Engineer: The target is an acyl carrier protein from Henriciella sp.: MQINPDLILDYFGNELFIDTSEITNETVLFSSGLIDSFNMINLIMFIEETCQTKITPSEITLDNLDSIEKILTFLSDRSTGD

The starting antibody Fv is: VH: EVQLQESGAELMKPGASVKISCKATGYTVADHYTEWIKQRPGHSLEWIGEIYPKRGYIYYNEKVKGKVTFTADASSNTAYMQLSSLTSEDSAVYYCARAAWAGNYWGQGTTLTVSS VL: DIELTQSPATLSVTPGDSVSLSCRASQSVEFFLHWYQQKSHESPRLLIKYGNSRASGIPSRFSGSGSGTDFTLSINSVETEDFGVYFCQQTLSEQETFGGGTKLDIK

In silico complex, binder last:
């Protein structure tokens, strides 16, 4: 199972109804206010379902989630199955 | 298809130890949290703890620390829970589960009876 | 530990009735609350995750609401297959806990 930037952008646009036209992998998502805390839980559920994995509350941090790049790095660091 | 198969019912004497197995098919047990849950007859569910073998994460309910030990074996794709110094309070059904909200897969339960 | 108090302990209803089951946390669990159904002699089955999201394959007559400390599981038009025990679980704390359960019985 693999998650990629396009899948995340599609989720933002289609399910969270966010304008993704200017979102890059480096765009600050939560600390900028672009995505609120309610939608953070929705993003976590999307990731858990897509990757079939548990994300613990201690892993829900800005260091892990505050940009598409950080999200992808976080998930890559957890997976050893290629 | 993802499945968790637990070992069969156990009848044990007080003071003994028992090891309950949870064999996974359809996924690699080392790559996931395996949850262990206790249910005494007519009672609620009680979280015992969890293990993530590849990362070496093991967490126990503080109320059962020292009574339980979690292990896993990659070659057999099986997680284990060992209960020591058994008492009648350990008589229960024990479930293993893969992170219930991320796929909702549960073993069938292992009934443990501790009788003097 | 975060204590979860479920009420009522038992609820007797006729098929077709609509019901609400309560779960109250001793401190905020934010959205980290999940609902399970357990029928006699079966493993628990996840119904609702994160307060209000139905698990895969769960009929739309089940719904969840609430956040923080007060959560509700609603069942619209109870069917005979819905009788059993319902548990809530919090996972905000690493010391995860379950509520005491609400038994849904046929009247």
């Amino acid at each position: 199972m693999q998650i990629n930037p396009d899948l995340i952008l599609d989720y933002f646009g289609n399910e969270l109804f966010i304008d993704t036209s200017e979102i890059t992998n480096e765009t600050v998502l939560f600390s900028s206010g672009l995505i609120d805390s309610f939608n953070m839980i929705n993003l976590i559920m999307f990731i858990e379902e897509t990757c079939q994995t548990k994300i613990t509350p201690s892993e829900i941090t800005l260091d892990n989630l505050d940009s598409i790049e950080k999200i992808l790095t976080f998930l890559s660091d957890r997976s050893t199955g290629d | 298809e993802v499945q968790l198969q637990e070992s069969g019912a156990e009848l044990m004497k007080p003071g003994a130890s028992v090891k309950i197995s949870c064999k996974a098919t359809g996924y690699t047990v080392a790559d996931h949290y395996t949850e262990w849950i206790k249910q005494r007859p007519g009672h609620s569910l009680e979280w015992i703890g969890e293990i993530y073998p590849k990362r070496g994460y093991i967490y126990y309910n503080e109320k059962v620390k020292g009574k339980v030990t979690f292990t896993a074996d990659a070659s057999s794709n099986t997680a284990y829970m060992q209960l020591s110094s058994l008492t009648s309070e350990d008589s229960a059904v024990y479930y293993c589960a893969r992170a219930a909200w991320a796929g909702n897969y549960w073993g069938q339960g292992t009934t443990l009876t501790v009788s003097s | 530990d975060i204590e979860l108090t479920q009420s009522p302990a038992t609820l007797s209803v006729t098929p077709g009735d609509s019901v609400s089951l309560s779960c109250r946390a001793s401190q905020s669990v934010e959205f980290f609350l999940h609902w399970y159904q357990q029928k006699s002699h079966e493993s628990p089955r996840l119904l609702i995750k994160y307060g209000n999201s139905r698990a895969s394959g769960i009929p739309s007559r089940f719904s969840g609401s609430g956040s923080g400390t007060d959560f509700t599981l609603s069942i619209n038009s109870v069917e005979t297959e819905d009788f059993g025990v319902y548990f809530c679980q919090q996972t905000l704390s690493e010391q995860e806990t379950f509520g005491g359960g609400t038994k849904l019985d046929i009247k």

How does it sit?

Analyst: The structures and binding effects here are all computed, not measured. Numbering runs sequentially along the heavy chain (HC) and light chain (LC). The LC covers a hydrophobic target patch of F38, I41, M45, P57 and I60. Target K54, in a loop, forms salt bridges with HC E35, HC E50 and LC E96. CDR-H3 meets target E48 and Q52, while CDR-H2 reaches the target's C-terminal end.

Engineer: Does LC N52F make the antibody less effective at binding?

Analyst: No, it is predicted to be more effective. This CDR-L2 asparagine has no steady contact, whereas phenylalanine lies against target F38, I41 and M45, probably burying more of that greasy helix face. LC K49 also gains contact with M45. This variant becomes the parent sequence.

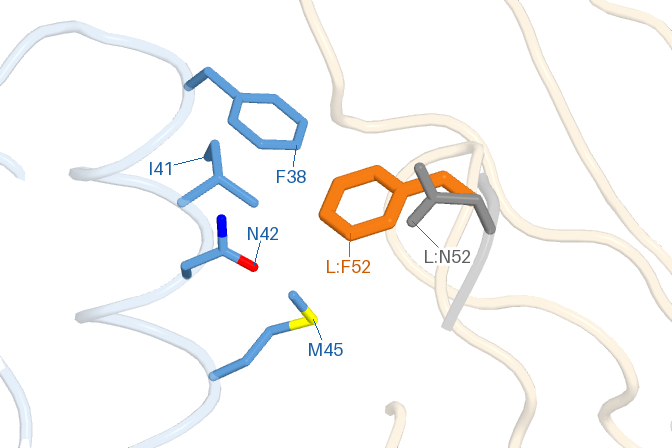
LC N52F beside target F38, I41, N42 and M45, with the old side chain gray, the new one orange and target residues blue. Throughout, dashed lines are the polar contacts of just the one model drawn; a bond that most other predictions lack is treated as absent in the text.

Engineer: Predict the outcome of LC F32M on complex formation.

Analyst: It is predicted to be strongly disfavoured. In CDR-L1, F32 nestles among target I41, P57 and I60; with methionine, no reliable binding arrangement emerges. A flexible hydrophobic chain apparently cannot replace the flat ring. F32 stays.

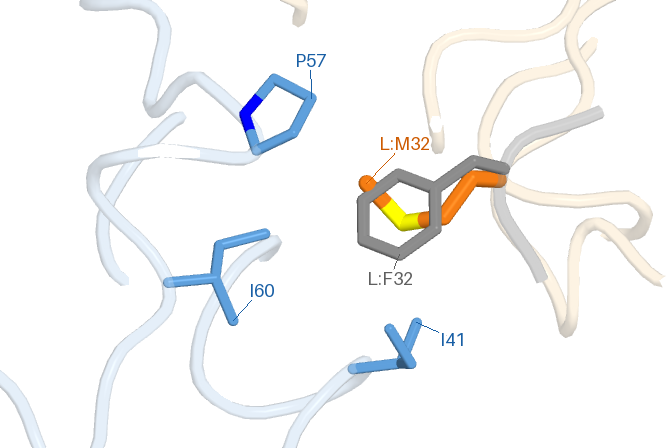
LC F32M with target I41, P57 and I60.

Engineer: Does a variant with LC F32Y, Y50W and L92Y hold on more tightly?

Analyst: Seemingly not; its predicted grip loosens sharply, and its placement is uncertain. In the parent sequence, F32 sits in the hydrophobic patch, L92 grazes target P57, and Y50 rests on target I41, M45 and E48, hydrogen-bonding to E48. Larger side chains may crowd this surface, but none can be singled out. All three are dropped.

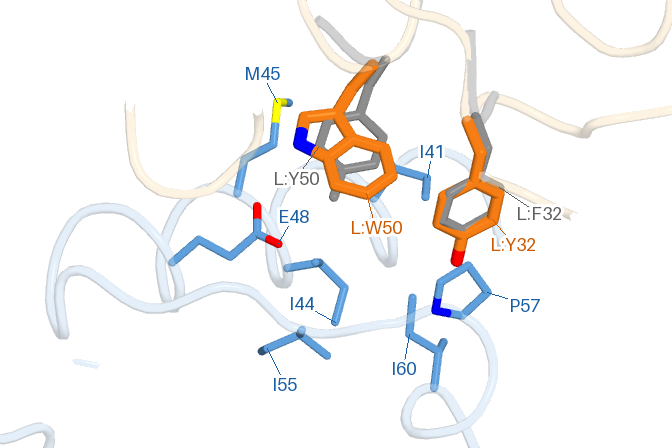
LC Y50W and F32Y, overlaid on the parent pose, near target I41, M45, E48 and P57.

Engineer: Does HC W101P lose or gain affinity relative to the parent sequence?

Analyst: Neither, by prediction. The CDR-H3 tryptophan leans on target E48 and hydrogen-bonds to it, while proline only brushes E48 and target K54. The large ring therefore seems dispensable, though the parent sequence is unchanged.

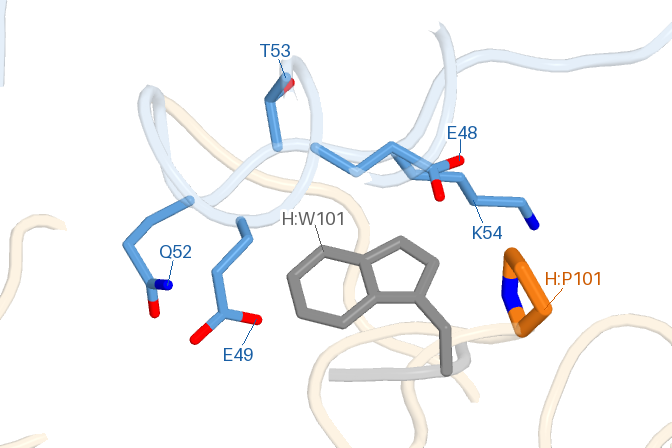
HC W101P with target E48, Q52, T53 and K54.

Engineer: How do HC Y52W, R55K and A100V together affect recognition?

Analyst: Predicted recognition improves. In CDR-H2, tryptophan packs against target R78, which tyrosine hardly reaches. K55 keeps the arginine's packing on R78, trades a hydrogen bond to its backbone for bonds to the target D77 and T80 backbones, and forms a salt bridge with target D82. HC K54 adds a backbone bond to D82. Position 100 has no steady contact either way. A better-held target tail is a plausible cause, but the credit is shared, and all three enter the parent sequence.

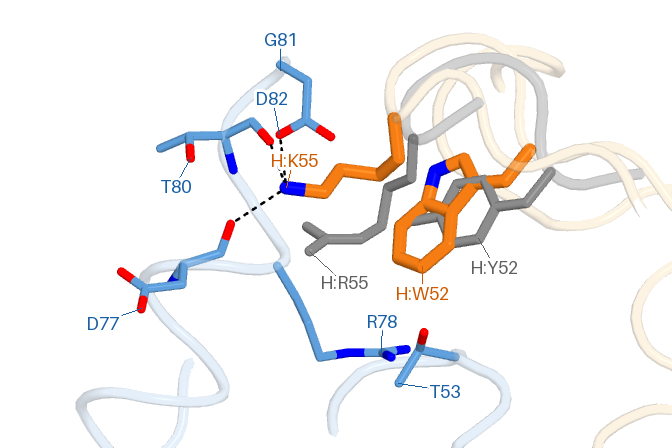
HC R55K and Y52W with target D77, R78, T80 and D82.

Engineer: Does HC H32Y make binding less effective?

Analyst: Yes, less effective in the model. Both rings touch target Q52 from CDR-H1, but only histidine hydrogen-bonds to its backbone, which may be the difference. HC W101 also loses its bond to target E48, although the proline variant tolerates that loss. H32 stays.

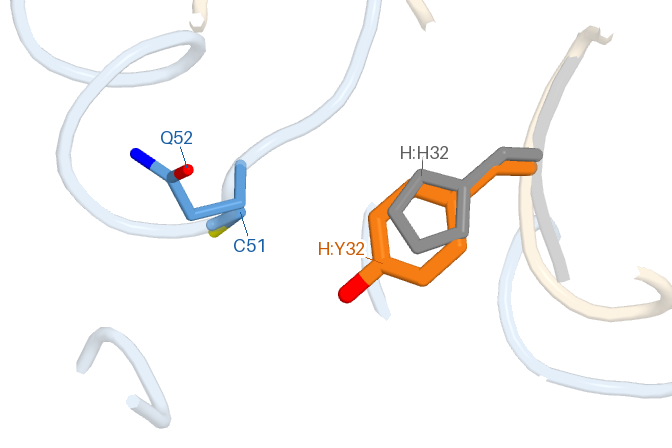
HC H32Y with target C51 and Q52.

Engineer: What is predicted for complex formation with HC W52Y, HC A102G and LC Y50K?

Analyst: It is heavily disfavoured in the prediction. HC position 52 lets go of target R78, glycine loses alanine's slight touch on target T53, and HC K54 and K55 lose hydrogen bonds to the target's tail. LC K50 still lies on target I41 and M45 and forms a salt bridge with E48, but that charge pair does not rescue the combination. None is kept.

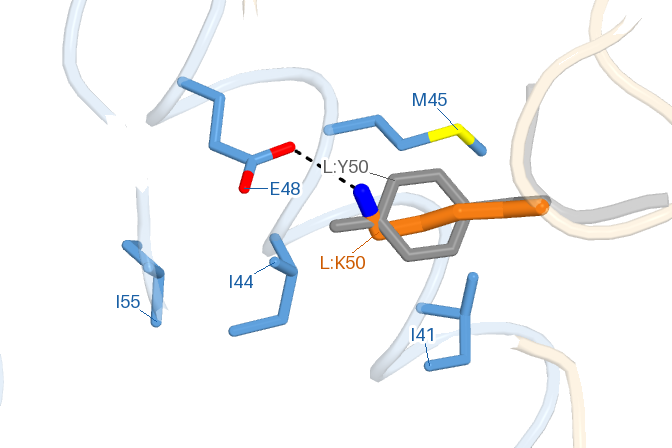
LC Y50K with target I41, M45 and E48.

Engineer: Does the HC E35M variant hold the target more tightly?

Analyst: Seemingly not; its computed grip stays similar. Methionine gives up the salt bridge to target K54, and HC W101 loses its contacts with target E48 and K54. Meanwhile HC V100 settles against target E48, Q52 and T53, perhaps compensating. The parent sequence retains E35.

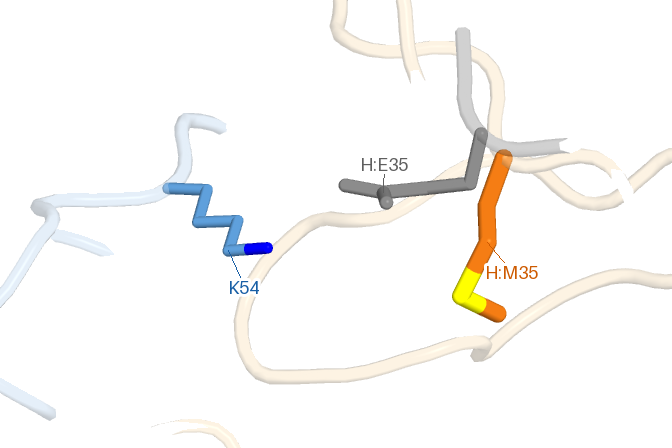
HC E35M with target K54.

Engineer: Is affinity lost or gained with HC E50Y?

Analyst: Much predicted affinity is lost. This CDR-H2 glutamate also pairs with target K54, whereas tyrosine merely skims target T56. That salt bridge may matter more than the one from HC E35, or the bulky ring may fit poorly. E50 stays.

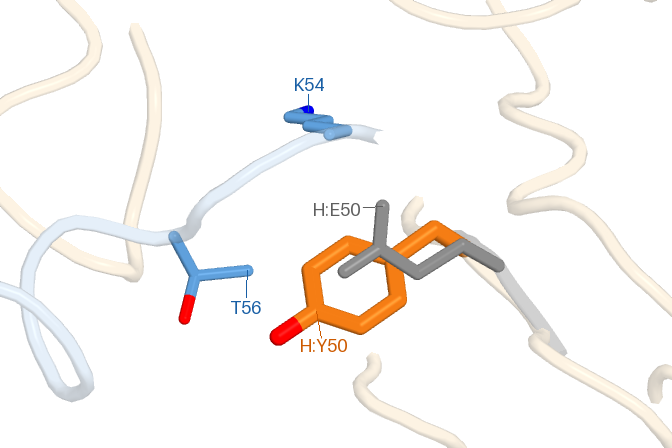
HC E50Y with target K54 and T56.

Engineer: What happens to recognition with HC W101K, LC Y50N and LC T91F?

Analyst: Predicted recognition suffers badly, with no dependable pose. The substitutions replace both aromatic residues that hydrogen-bond to target E48 and add bulk where T91 lightly touches target P57. Since position 101 tolerates proline, the LC changes are more suspect, though lysine is not cleared. The set is discarded.

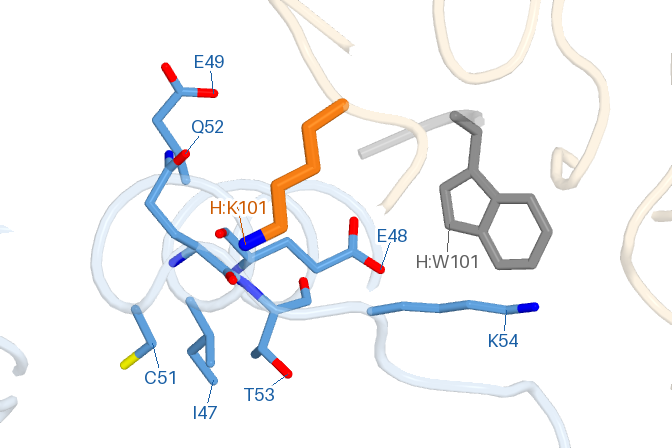
HC W101K, overlaid on the parent pose, near target E48, Q52, T53 and K54.

Engineer: Do LC F31L, Y50R and S53I make the antibody less effective?

Analyst: Yes, far less effective by prediction, and the model cannot place it with confidence. In the parent sequence, F31 covers target F38 and I41, while S53 sits beside Y50 on target M45. Removing two rings from this helix face may be the problem, but the effects are inseparable. None carries forward.

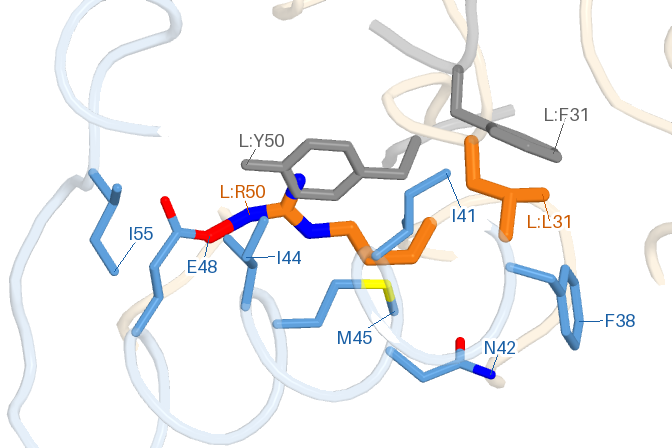
LC Y50R and F31L with target F38, I41, M45 and E48.

Engineer: Predict complex formation with HC Y33E, LC Y50E and LC F52S.

Analyst: It is predicted to be greatly disfavoured, with no trustworthy arrangement. HC Y33 normally flanks target K54, and the LC rings cover target I41 and M45. All three become polar, and the new LC glutamate might also repel target E48. The parent sequence stands.

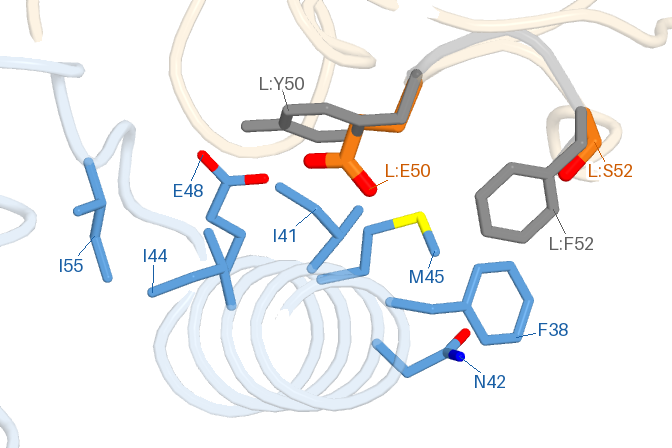
LC Y50E and F52S, overlaid on the parent pose, near target F38, I41, M45 and E48.

Engineer: Does LC Y50S alone give a tighter hold?

Analyst: Seemingly not; the modelled grip is much looser and the pose unresolved. Serine keeps a hydroxyl but is probably too short to cover target I41 and M45 or reach E48. This isolates the position, and suggests that replacing Y50 contributes to the earlier combined losses. Tyrosine stays.

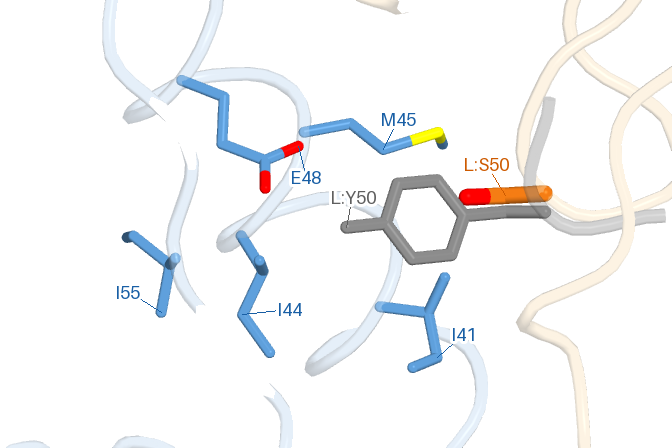
LC Y50S with target I41, M45 and E48.

Engineer: Does the HC W101S variant lose or gain affinity?

Analyst: It gains predicted affinity. Serine gives up packing on target K54 but keeps a hydrogen bond to target E48 and adds a backbone-to-backbone bond with target T53. Around target Q52, HC V100 gains packing, HC H32 loses it, and HC R98 shifts its bond to the backbone. LC K49 leaves target M45. A small polar residue may let CDR-H3 settle closer while still bonding to E48, which proline does not. This becomes the parent sequence.

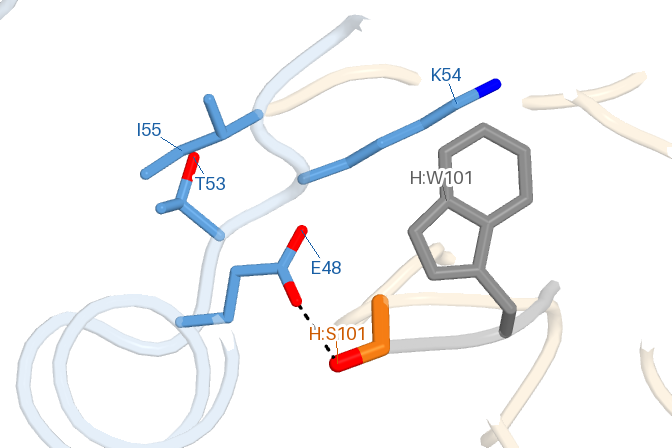
HC W101S with target E48, T53, K54 and I55.

Engineer: How do HC Y57D, HC Y105S and LC F32Y affect recognition?

Analyst: It suffers greatly in the prediction. The HC tyrosines' faint contacts with target D82 and Q52 disappear. LC Y32 keeps target I41 and P57 but loses I60, perhaps because its hydroxyl suits that hydrophobic spot poorly. HC K55 leaves target D77 and R78 and pairs with target E59, while HC R98 loses its bond to Q52. No single cause is isolated, and none is adopted.

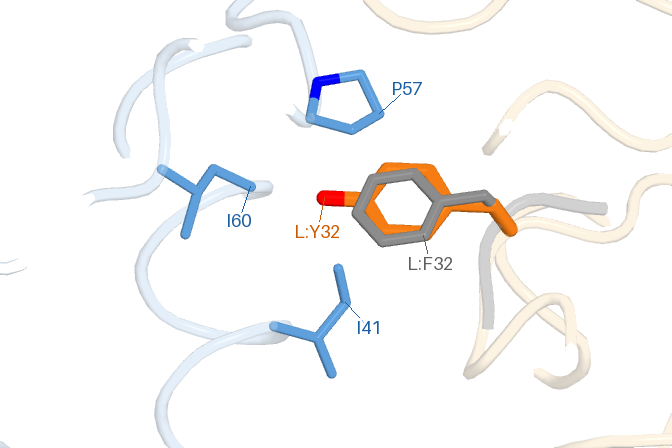
LC F32Y with target I41, P57 and I60.

Engineer: Which design is best overall?

Analyst: The one combining LC N52F with HC Y52W, R55K, A100V and W101S. Its modelled interface is confident, and its predicted binding is far better than at the start.

Its sequence is: VH: EVQLQESGAELMKPGASVKISCKATGYTVADHYTEWIKQRPGHSLEWIGEIWPKKGYIYYNEKVKGKVTFTADASSNTAYMQLSSLTSEDSAVYYCARAVSAGNYWGQGTTLTVSS VL: DIELTQSPATLSVTPGDSVSLSCRASQSVEFFLHWYQQKSHESPRLLIKYGFSRASGIPSRFSGSGSGTDFTLSINSVETEDFGVYFCQQTLSEQETFGGGTKLDIK

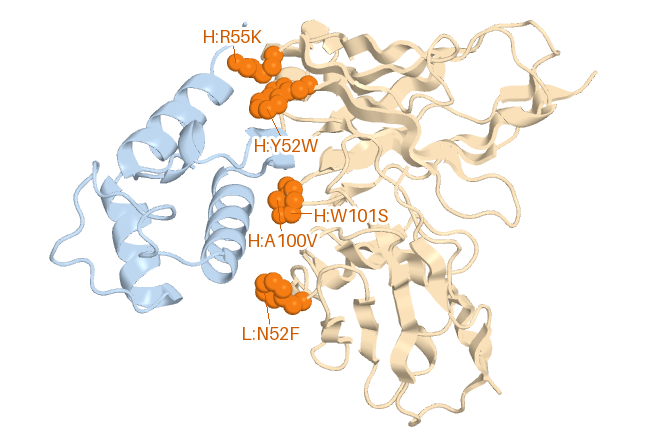
The whole final complex, with the target pale blue, the antibody pale orange and side chains that differ from the start as orange spheres.

Engineer: What does this target want from a binder?

Analyst: The predictions favour aromatic cover for its hydrophobic patch: phenylalanine at LC 32 and 52, and tyrosine at LC 50, which also hydrogen-bonds to target E48. They favour acidic partners for target K54, especially HC E50, while HC E35 looks replaceable. Along the target's Q52 loop, they prefer hydrogen bonding from HC H32 and a small HC S101. At its tail, HC W52 and K55 are favoured, though only as a set with V100. Avoid methionine at LC 32, tyrosine at HC 32 or 50, and replacing LC Y50, since every variant that does so is predicted to bind far worse.